Minibinder variants against a Chloroflexota octanoyltransferase

Target octanoyltransferase sequence: MDKKHQYIQAFFLGKIDYLSALSFQEKINHLVYSNEINHTILFLEHNNVLTYGSNEKISDEEIYKLDKKNEELSHVRTSRGGQVTLHNPGQLICYPIINIKSYFEGVLEYVRFLENTIIKSLSHYGIESHTVKNRRGIWVNGDQNENYMENKNPSGEKIAAIGLKVIKYITLHGFSLNVSNDLDMFKSFTPCGMPGLEVSSIKNILNKEINLHEVSQKICVSMSEILQIPIKLETEITKLGVKID

Starting binder sequence: GLTKDEFALLERGIKQAEDELDAEIIYKDEDYEGVPEDDDNDDEAFLFLPDGRRFLIYINSDGDVVLKEL

The predicted pose of the binder on its target:
């Protein structure tokens, strides 16, 4: 009998550059697919990076030139997920690498699980959050009266983004949650042509510093309660049980 | 949002694409431009096939699963 579903392993990795994290995810995805390791959740943060989806008009050559010009902000093309996305230090990244069939009827239920996990984790901090019809992600401070503040985004402020891929039922990517990161950087681009998009963070709402590892622990508790599966958060990747080059 | 039956139908369509077409599933957190406004909802996905074709899969206003080639 396969015993890999008795618990999910999780790792807090610290700061990892985007392409290294992508390569690592893909290796773990393959190992989970072959049942060589348990279902795995990666918690990390990225150095400053703008990622460009396959539908972005900017060419790969132009992205490469932008990346070479700026040592403080990387520019990376990705073949999946969003159009233009910013990651920066203090933004918590959660990459679950799991077999959807073990817990869910399909990918849409998995997305609902991620949404509920984020909402439940934020409620631990006394932060009410919600989804918005026809808008992706998790939002706070939404104006339910759409005619109340004419120049405000009626969805509120975006605090988390969900973007993922599924290959042969095994997940890649997942979500980002703004914890303590620099929110002013988001003003330098407009995803999906939405001028005036406002973002929030746990730090800005609570007006105090919040530790990413602590938030990762709360997320693990939320996921474990929703799934009814133990989730063990570790800080040393060597406890993965398989060497990752 | 989708009714319970529509949600199950869309999930079944996505699973069928995975099983029969070897589709890779992409879920984005950005607005999709290809869904008609009167059919727009929170529950859609992209299907990337091995031959390079890409589709949007969603439920239209009539409650039917639609595949739209991108």
């Amino acid at each position: 009998m396969d015993k890999k579903h008795q618990y999910i392993q999780a790792f807090f990795l610290g700061k990892i550059d985007y392409l290294s994290a992508l390569s690592f995810q893909e290796k773990i995805n393959h190992l989970v697919y072959s049942n060589e390791i348990n279902h795995t959740i990666l918690f990390l943060e990225h150095n400053n990076v703008l990622t460009y989806g396959s539908n972005e008009k900017i060419s790969d050559e132009e992205i490469y030139k932008l990346d070479k010009k700026n040592e403080e902000l990387s520019h990376v093309r990705t073949s999946r997920g969003g159009q233009v996305t910013l990651h920066n230090p203090g933004q918590l990244i959660c990459y679950p690498i799991i077999n959807i069939k073990s817990y869910f009827e399909g990918v849409l239920e998995y997305v609902r699980f991620l949404e509920n996990t984020i909402i439940k984790s934020l409620s631990h901090y006394g932060i009410e959050s919600h989804t918005v019809k026809n808008r992706r992600g998790i939002w706070v401070n939404g104006d339910q009266n759409e005619n109340y503040m004419e120049n405000k985004n009626p969805s509120g402020e975006k605090i988390a983004a969900i973007g993922l891929k599924v290959i042969k039922y095994i997940t890649l990517h997942g979500f980002s949650l703004n914890v303590s990161n620099d929110l002013d950087m988001f003003k330098s681009f407009t995803p999906c042509g939405m001028p005036g998009l406002e973002v929030s963070s746990i730090k800005n709402i609570l007006n105090k510093e919040i530790n990413l590892h602590e938030v990762s622990q709360k997320i693990c508790v939320s996921m474990s309660e929703i799934l009814q599966i133990p989730i063990k958060l570790e800080t040393e990747i060597t406890k993965l049980g398989v060497k990752i080059d | 949002g989708l009714t319970k039956d529509e949600f199950a139908l869309l999930e079944r369509g996505i699973k069928q694409a995975e099983d029969e077409l070897d589709a890779e599933i992409i879920y984005k957190d950005e607005d999709y431009e290809g869904v008609p406004e009167d059919d727009d909802n929170d529950d859609e996905a992209f299907l990337f096939l091995p031959d390079g074709r890409r589709f949007l899969i969603y439920i239209n206003s009539d409650g039917d699963v639609v595949l739209k080639e991108l």

All structures and outcomes below were predicted computationally, and none was tested in the laboratory.

Round 1 tried E18M+I25V, which ranked better than the start and was kept. In the binder's first helix, Met18 retained the glutamate's contact with target Tyr169 and also reached Val107, plausibly suiting that nonpolar surface. In the first strand, binder Val25 stopped packing against target Val166 but kept their backbone hydrogen bond. Neither mutation was tested alone.

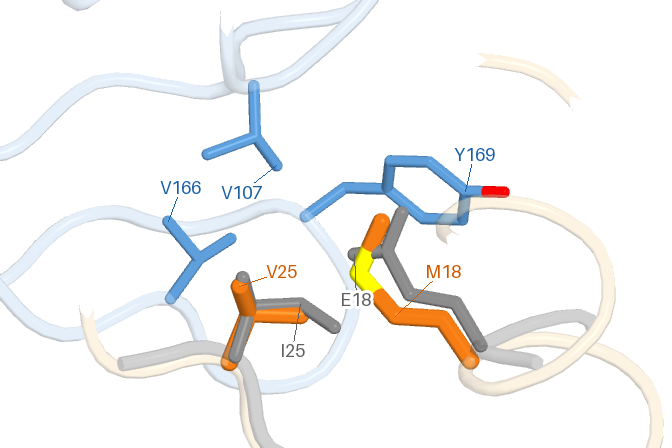
E18M+I25V near target Val107, Val166 and Tyr169, with old side chains gray, new ones orange and target residues blue. The close-ups each come from a single predicted structure, whose polar contacts are dashed; the text counts only contacts that most of the models share.

In round 2, Y27I scored above the best design so far and was carried forward. This strand position kept its backbone pairing with target Leu164 and its contact with Val111, while trading Ile162 for Val107 and Arg136. A compact, branched side chain may fit this largely hydrophobic patch better than a ring.

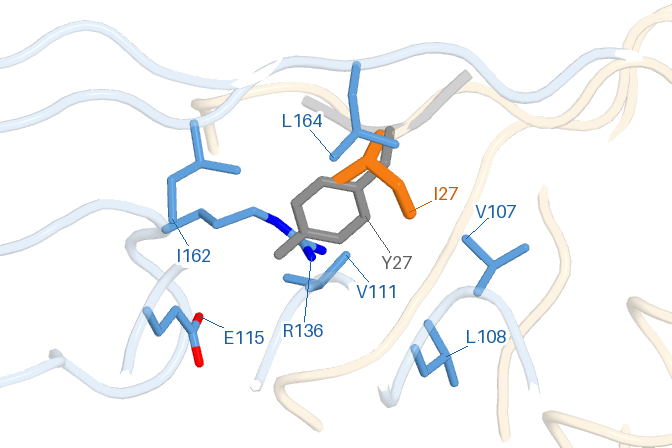
Y27I among target Val107, Val111, Arg136, Ile162 and Leu164.

D19G+E24D+R54K, in round 3, ranked far worse. Binder Asp19 had hydrogen-bonded to target Tyr169, Glu24 had formed a salt bridge with target Lys165, and Arg54 had hydrogen-bonded to target Asn55. The variant could not be placed reliably, so a helix loosened by glycine or an acid too short for the bridge remained guesses.

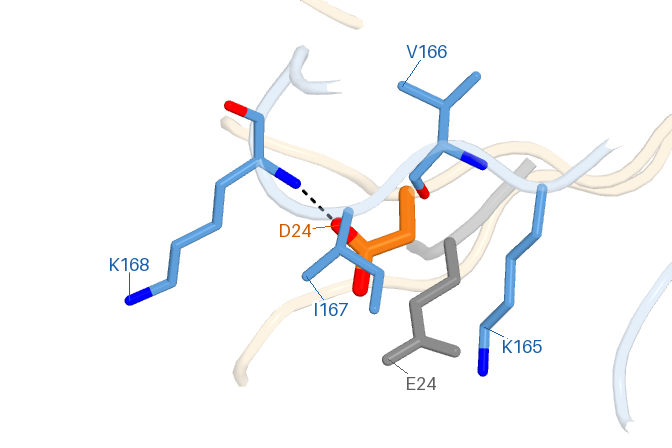
E24D beside target Lys165 and Ile167.

Round 4, D43E, left the ranking essentially unchanged and was not kept. Either acid in this binder loop formed a salt bridge with target Arg112, so the extra length apparently added little.

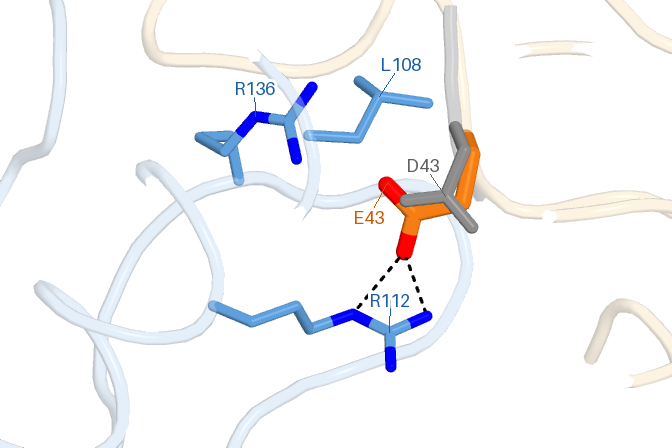
D43E near target Leu108, Arg112 and Arg136.

D19Y+V25R was strongly disfavored by the calculation in round 5, and no dependable binding geometry emerged. Arginine at binder position 25 would put a charge against hydrophobic target Val107, although replacing binder Asp19, the partner of target Tyr169, could also have been responsible.

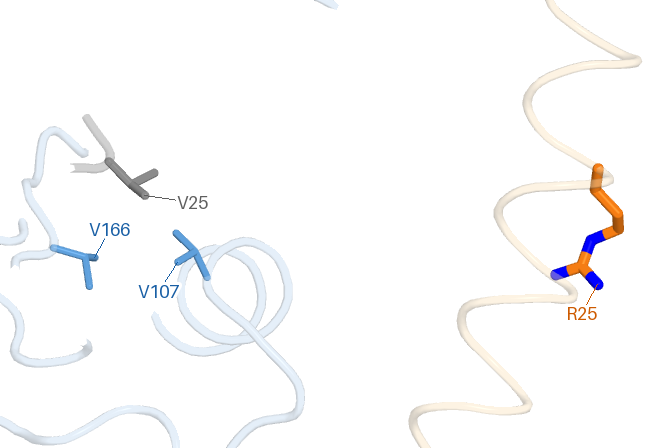
V25R laid onto the earlier design's pose, beside target Val107 and Val166.

Round 6 tested E44R, which scored level with the best design so far and was set aside. The binder loop lost a hydrogen bond from its backbone to target Arg136, and the new arginine only grazed that residue and Asn134. The bond seemed dispensable.

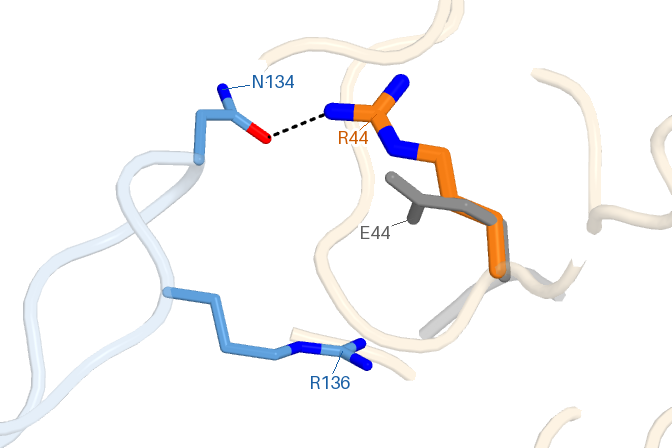
E44R near target Asn134 and Arg136.

In round 7, I27Y+K28Q+E30Y ranked about the same and was not adopted. Binder Tyr27 hydrogen-bonded to target Arg136, Gln28 stayed against target Gly81 and Gly82, and Tyr30 lost the bond to target Gln83. Since tyrosine at 27 had trailed isoleucine in round 2, the accompanying mutations may have compensated.

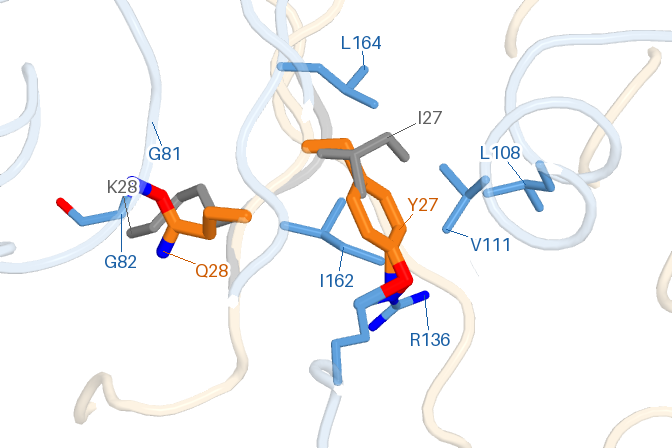
I27Y+K28Q with target Gly81, Gly82, Val111, Arg136 and Leu164.

Round 8 combined E11A+E24W+I27L and scored far below the best design so far, without a trustworthy pose. Binder Glu11 had hydrogen-bonded to the target backbone from Gly106 to Glu109, at the start of a helix, where exposed amides welcome a carboxylate. Alanine cannot cap a helix this way, but its effect was inseparable from removing Glu24 and reshaping position 27 in the binder's strand.

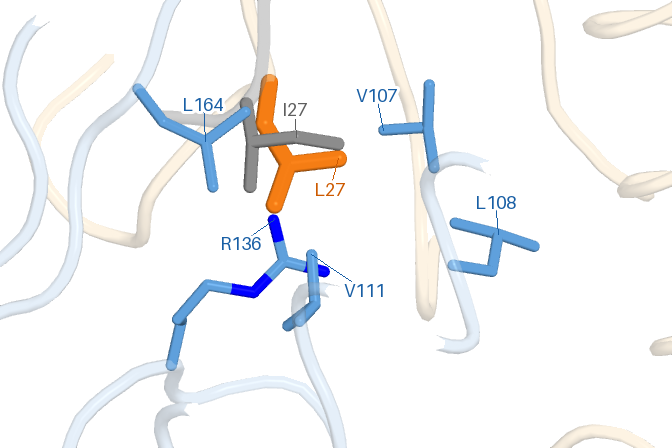
I27L among target Val107, Leu108, Val111 and Leu164.

E24G+D29E+D42E ranked much worse in round 9, again leaving the binder's placement uncertain. Binder Asp29 had engaged target Lys158 and Ile162, and Asp42 the backbone of target Asn134. Longer acids might have fitted poorly, while glycine removed the charge facing target Lys165 and may have weakened the strand.

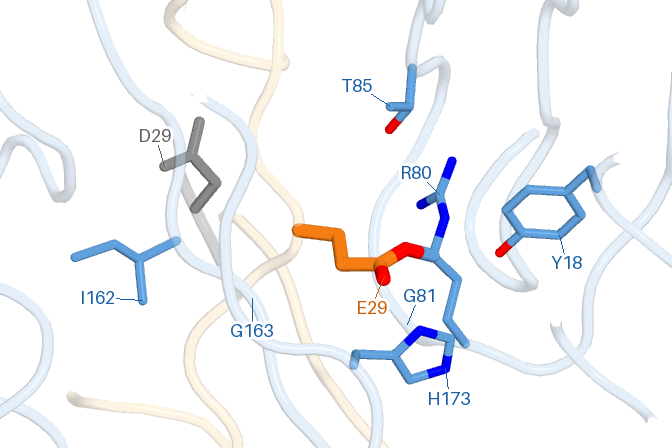
D29E near target Arg80, Gly81, Ile162 and Gly163.

In round 10, D29P was neither favored nor disfavored, and aspartate stayed. Proline gave up the salt bridge to target Lys158 and the hydrogen bonds to Ile162. Binder Glu30 picked up that lysine instead, which may have offset the loss.

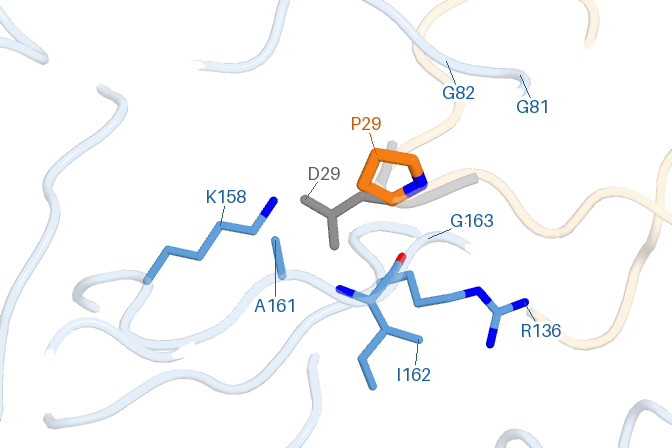
D29P beside target Lys158, Ala161 and Ile162.

Round 11 introduced D31P+D39V+D42N, which was predicted to stabilize the complex and became the best design so far. Binder Asn42 hydrogen-bonded to the backbone of target Val132 rather than Asn134, and binder Asn41 settled against target Asn134. The new proline and valine made only glancing contact. Removing negative charge from this very acidic loop may have helped, but no single mutation could be credited.

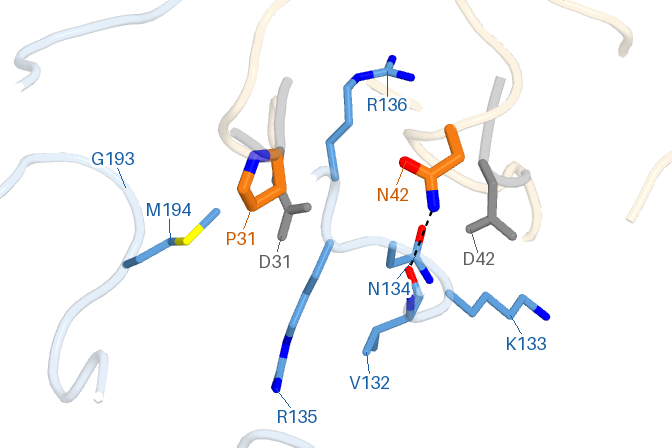
D31P+D42N with target Val132, Asn134, Arg135 and Met194.

E44V, in round 12, was favored by the calculation and retained. Binder Glu44 had by then formed a salt bridge with target Arg136, whereas valine merely brushed that arginine and Leu108. The contacts did not explain the gain, and removing the acid with arginine had earlier made no difference.

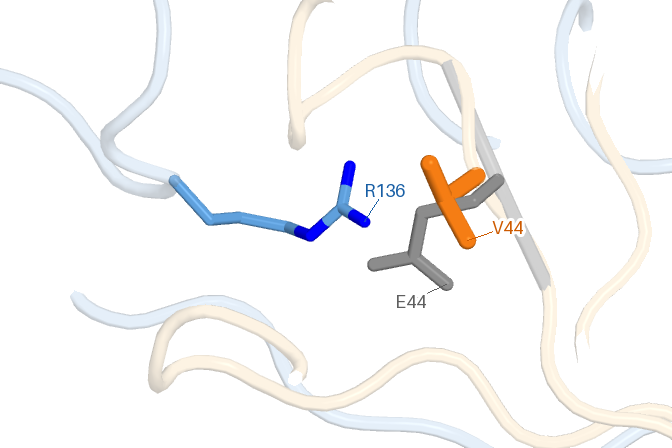
E44V beside target Arg136.

Round 13, D29P+E30D+D43P, ranked worse. Binder positions 29 and 43 lost their salt bridges to target Lys158 and Arg112, and Asp30 scarcely reached target Gln83. Unlike in round 10, position 30 did not take over the lysine, a possible reason for the drop alongside the proline at 43.

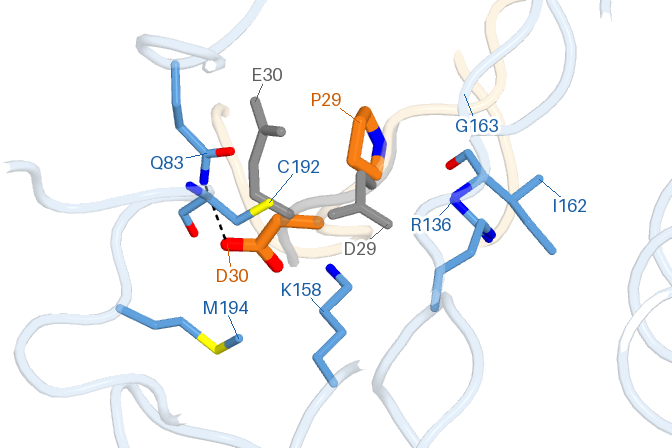
D29P+E30D near target Gln83, Lys158 and Ile162.

E30Y alone made no appreciable difference in round 14 and was dropped. The ring lay against target Gly82 and Gln83 as glutamate had, but without the hydrogen bond to the latter's backbone, suggesting a tolerant position.

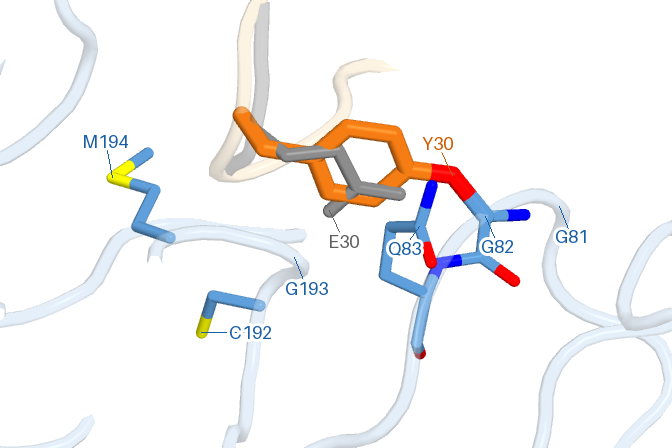
E30Y near target Gly82, Gln83 and Met194.

In round 15, I27S+D29F+D40H was expected to reduce affinity sharply. Binder Ser27 kept its pairing with target Leu164 but lost Val107, Val111 and Arg136. Binder Phe29 forfeited the bonds to target Lys158 and Ile162, and His40 the bond to target Asn134. Leaving a small polar group on the hydrophobic patch probably contributed.

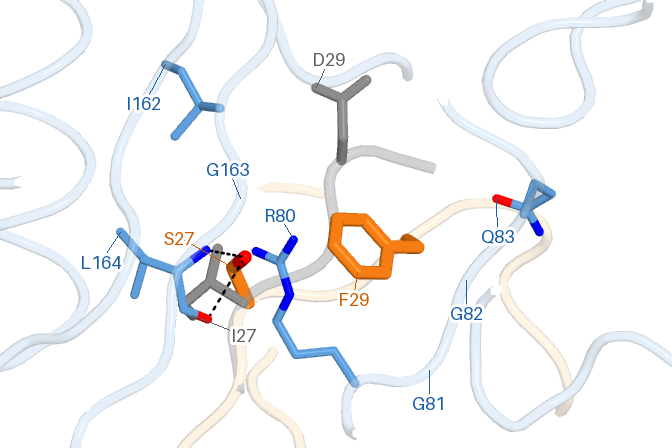
I27S+D29F with the old binder laid onto the new pose, near target Gly81, Gly82, Ile162 and Leu164.

I27M+N41D+N42L scored below the best design so far in round 16. Binder Met27 still covered the hydrophobic patch, and Asp41 preserved the contacts with target Asn134. Binder Asn42 had by then been hydrogen-bonding to the backbone of target Val132, Arg135 and Arg136. A leucine side chain cannot do so, making it a plausible, though unisolated, cause.

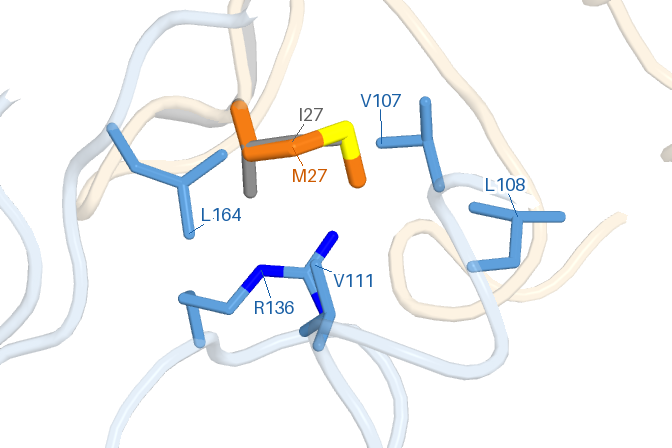
I27M among target Val107, Leu108, Val111 and Leu164.

Round 17 tried E11Y+I26V, which was predicted to destabilize the complex. Binder Tyr11 rested on the start of the target helix but lacked glutamate's hydrogen bonds to Val107, Leu108 and Glu109. Binder Val26 kept contact with target Lys165 but not Gly81. Losing the helix cap seemed the likelier cause, consistent with round 8.

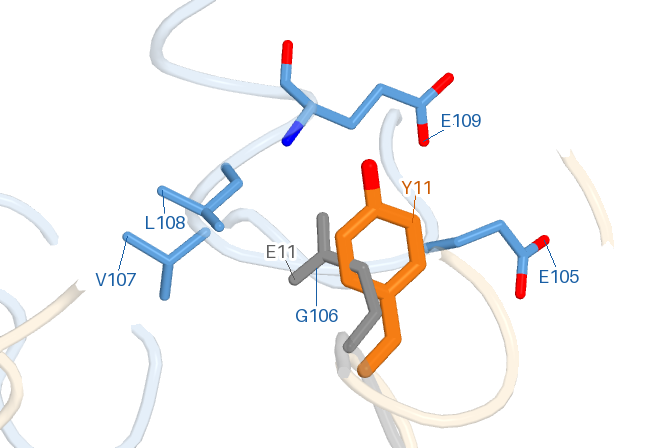
E11Y beside target residues Glu105 to Glu109.

In round 18, E30D ranked about even with the best design so far and was not kept. The shorter acid lost contact with target Gly82 but still hydrogen-bonded to the backbone of Gln83.

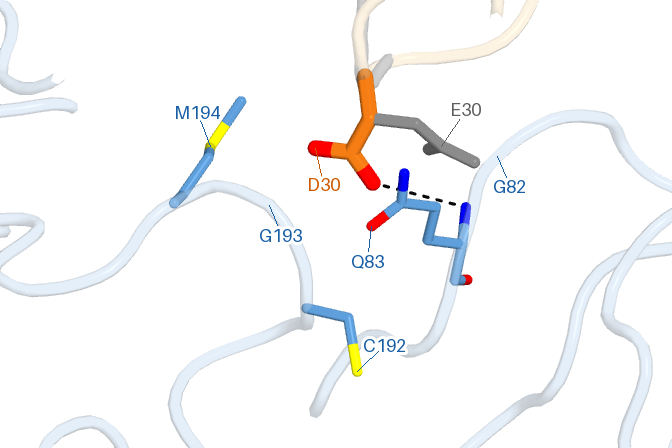
E30D near target Gly82 and Gln83.

The best design overall came from round 12, carried E18M+I25V+Y27I+D31P+D39V+D42N+E44V, and ranked far better than the start, with a confidently predicted interface.

Final binder sequence: GLTKDEFALLERGIKQAMDELDAEVIIKDEPYEGVPEDVDNNDVAFLFLPDGRRFLIYINSDGDVVLKEL

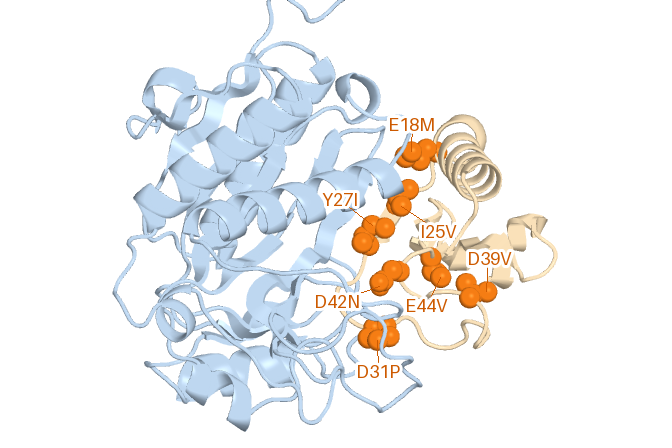
The final complex, with the target pale blue, the binder pale orange and side chains that differ from the start as orange spheres.

The predictions favored a binder helix that laid nonpolar Phe7, Leu10, Ile14 and Met18 over target Val107 and Leu108, with binder Glu11 capping that target helix and Asp19 bonding to target Tyr169. They also favored a strand paired with target Leu164 and Val166, bearing compact hydrophobic side chains at binder positions 25 and 27 and glutamate at 24 facing target Lys165. In the binder's long loop, they preferred less negative charge overall, valine at 44 and a hydrogen-bonding asparagine at 42, with acids retained near target Lys158 and Arg112. Binder position 30 tolerated both aspartate and tyrosine. The calculation disfavored variants that replaced binder Glu11, Asp19 or Glu24, or put arginine at 25, serine at 27, leucine at 42 or proline at 43, although each of these cautions rested on combined mutations.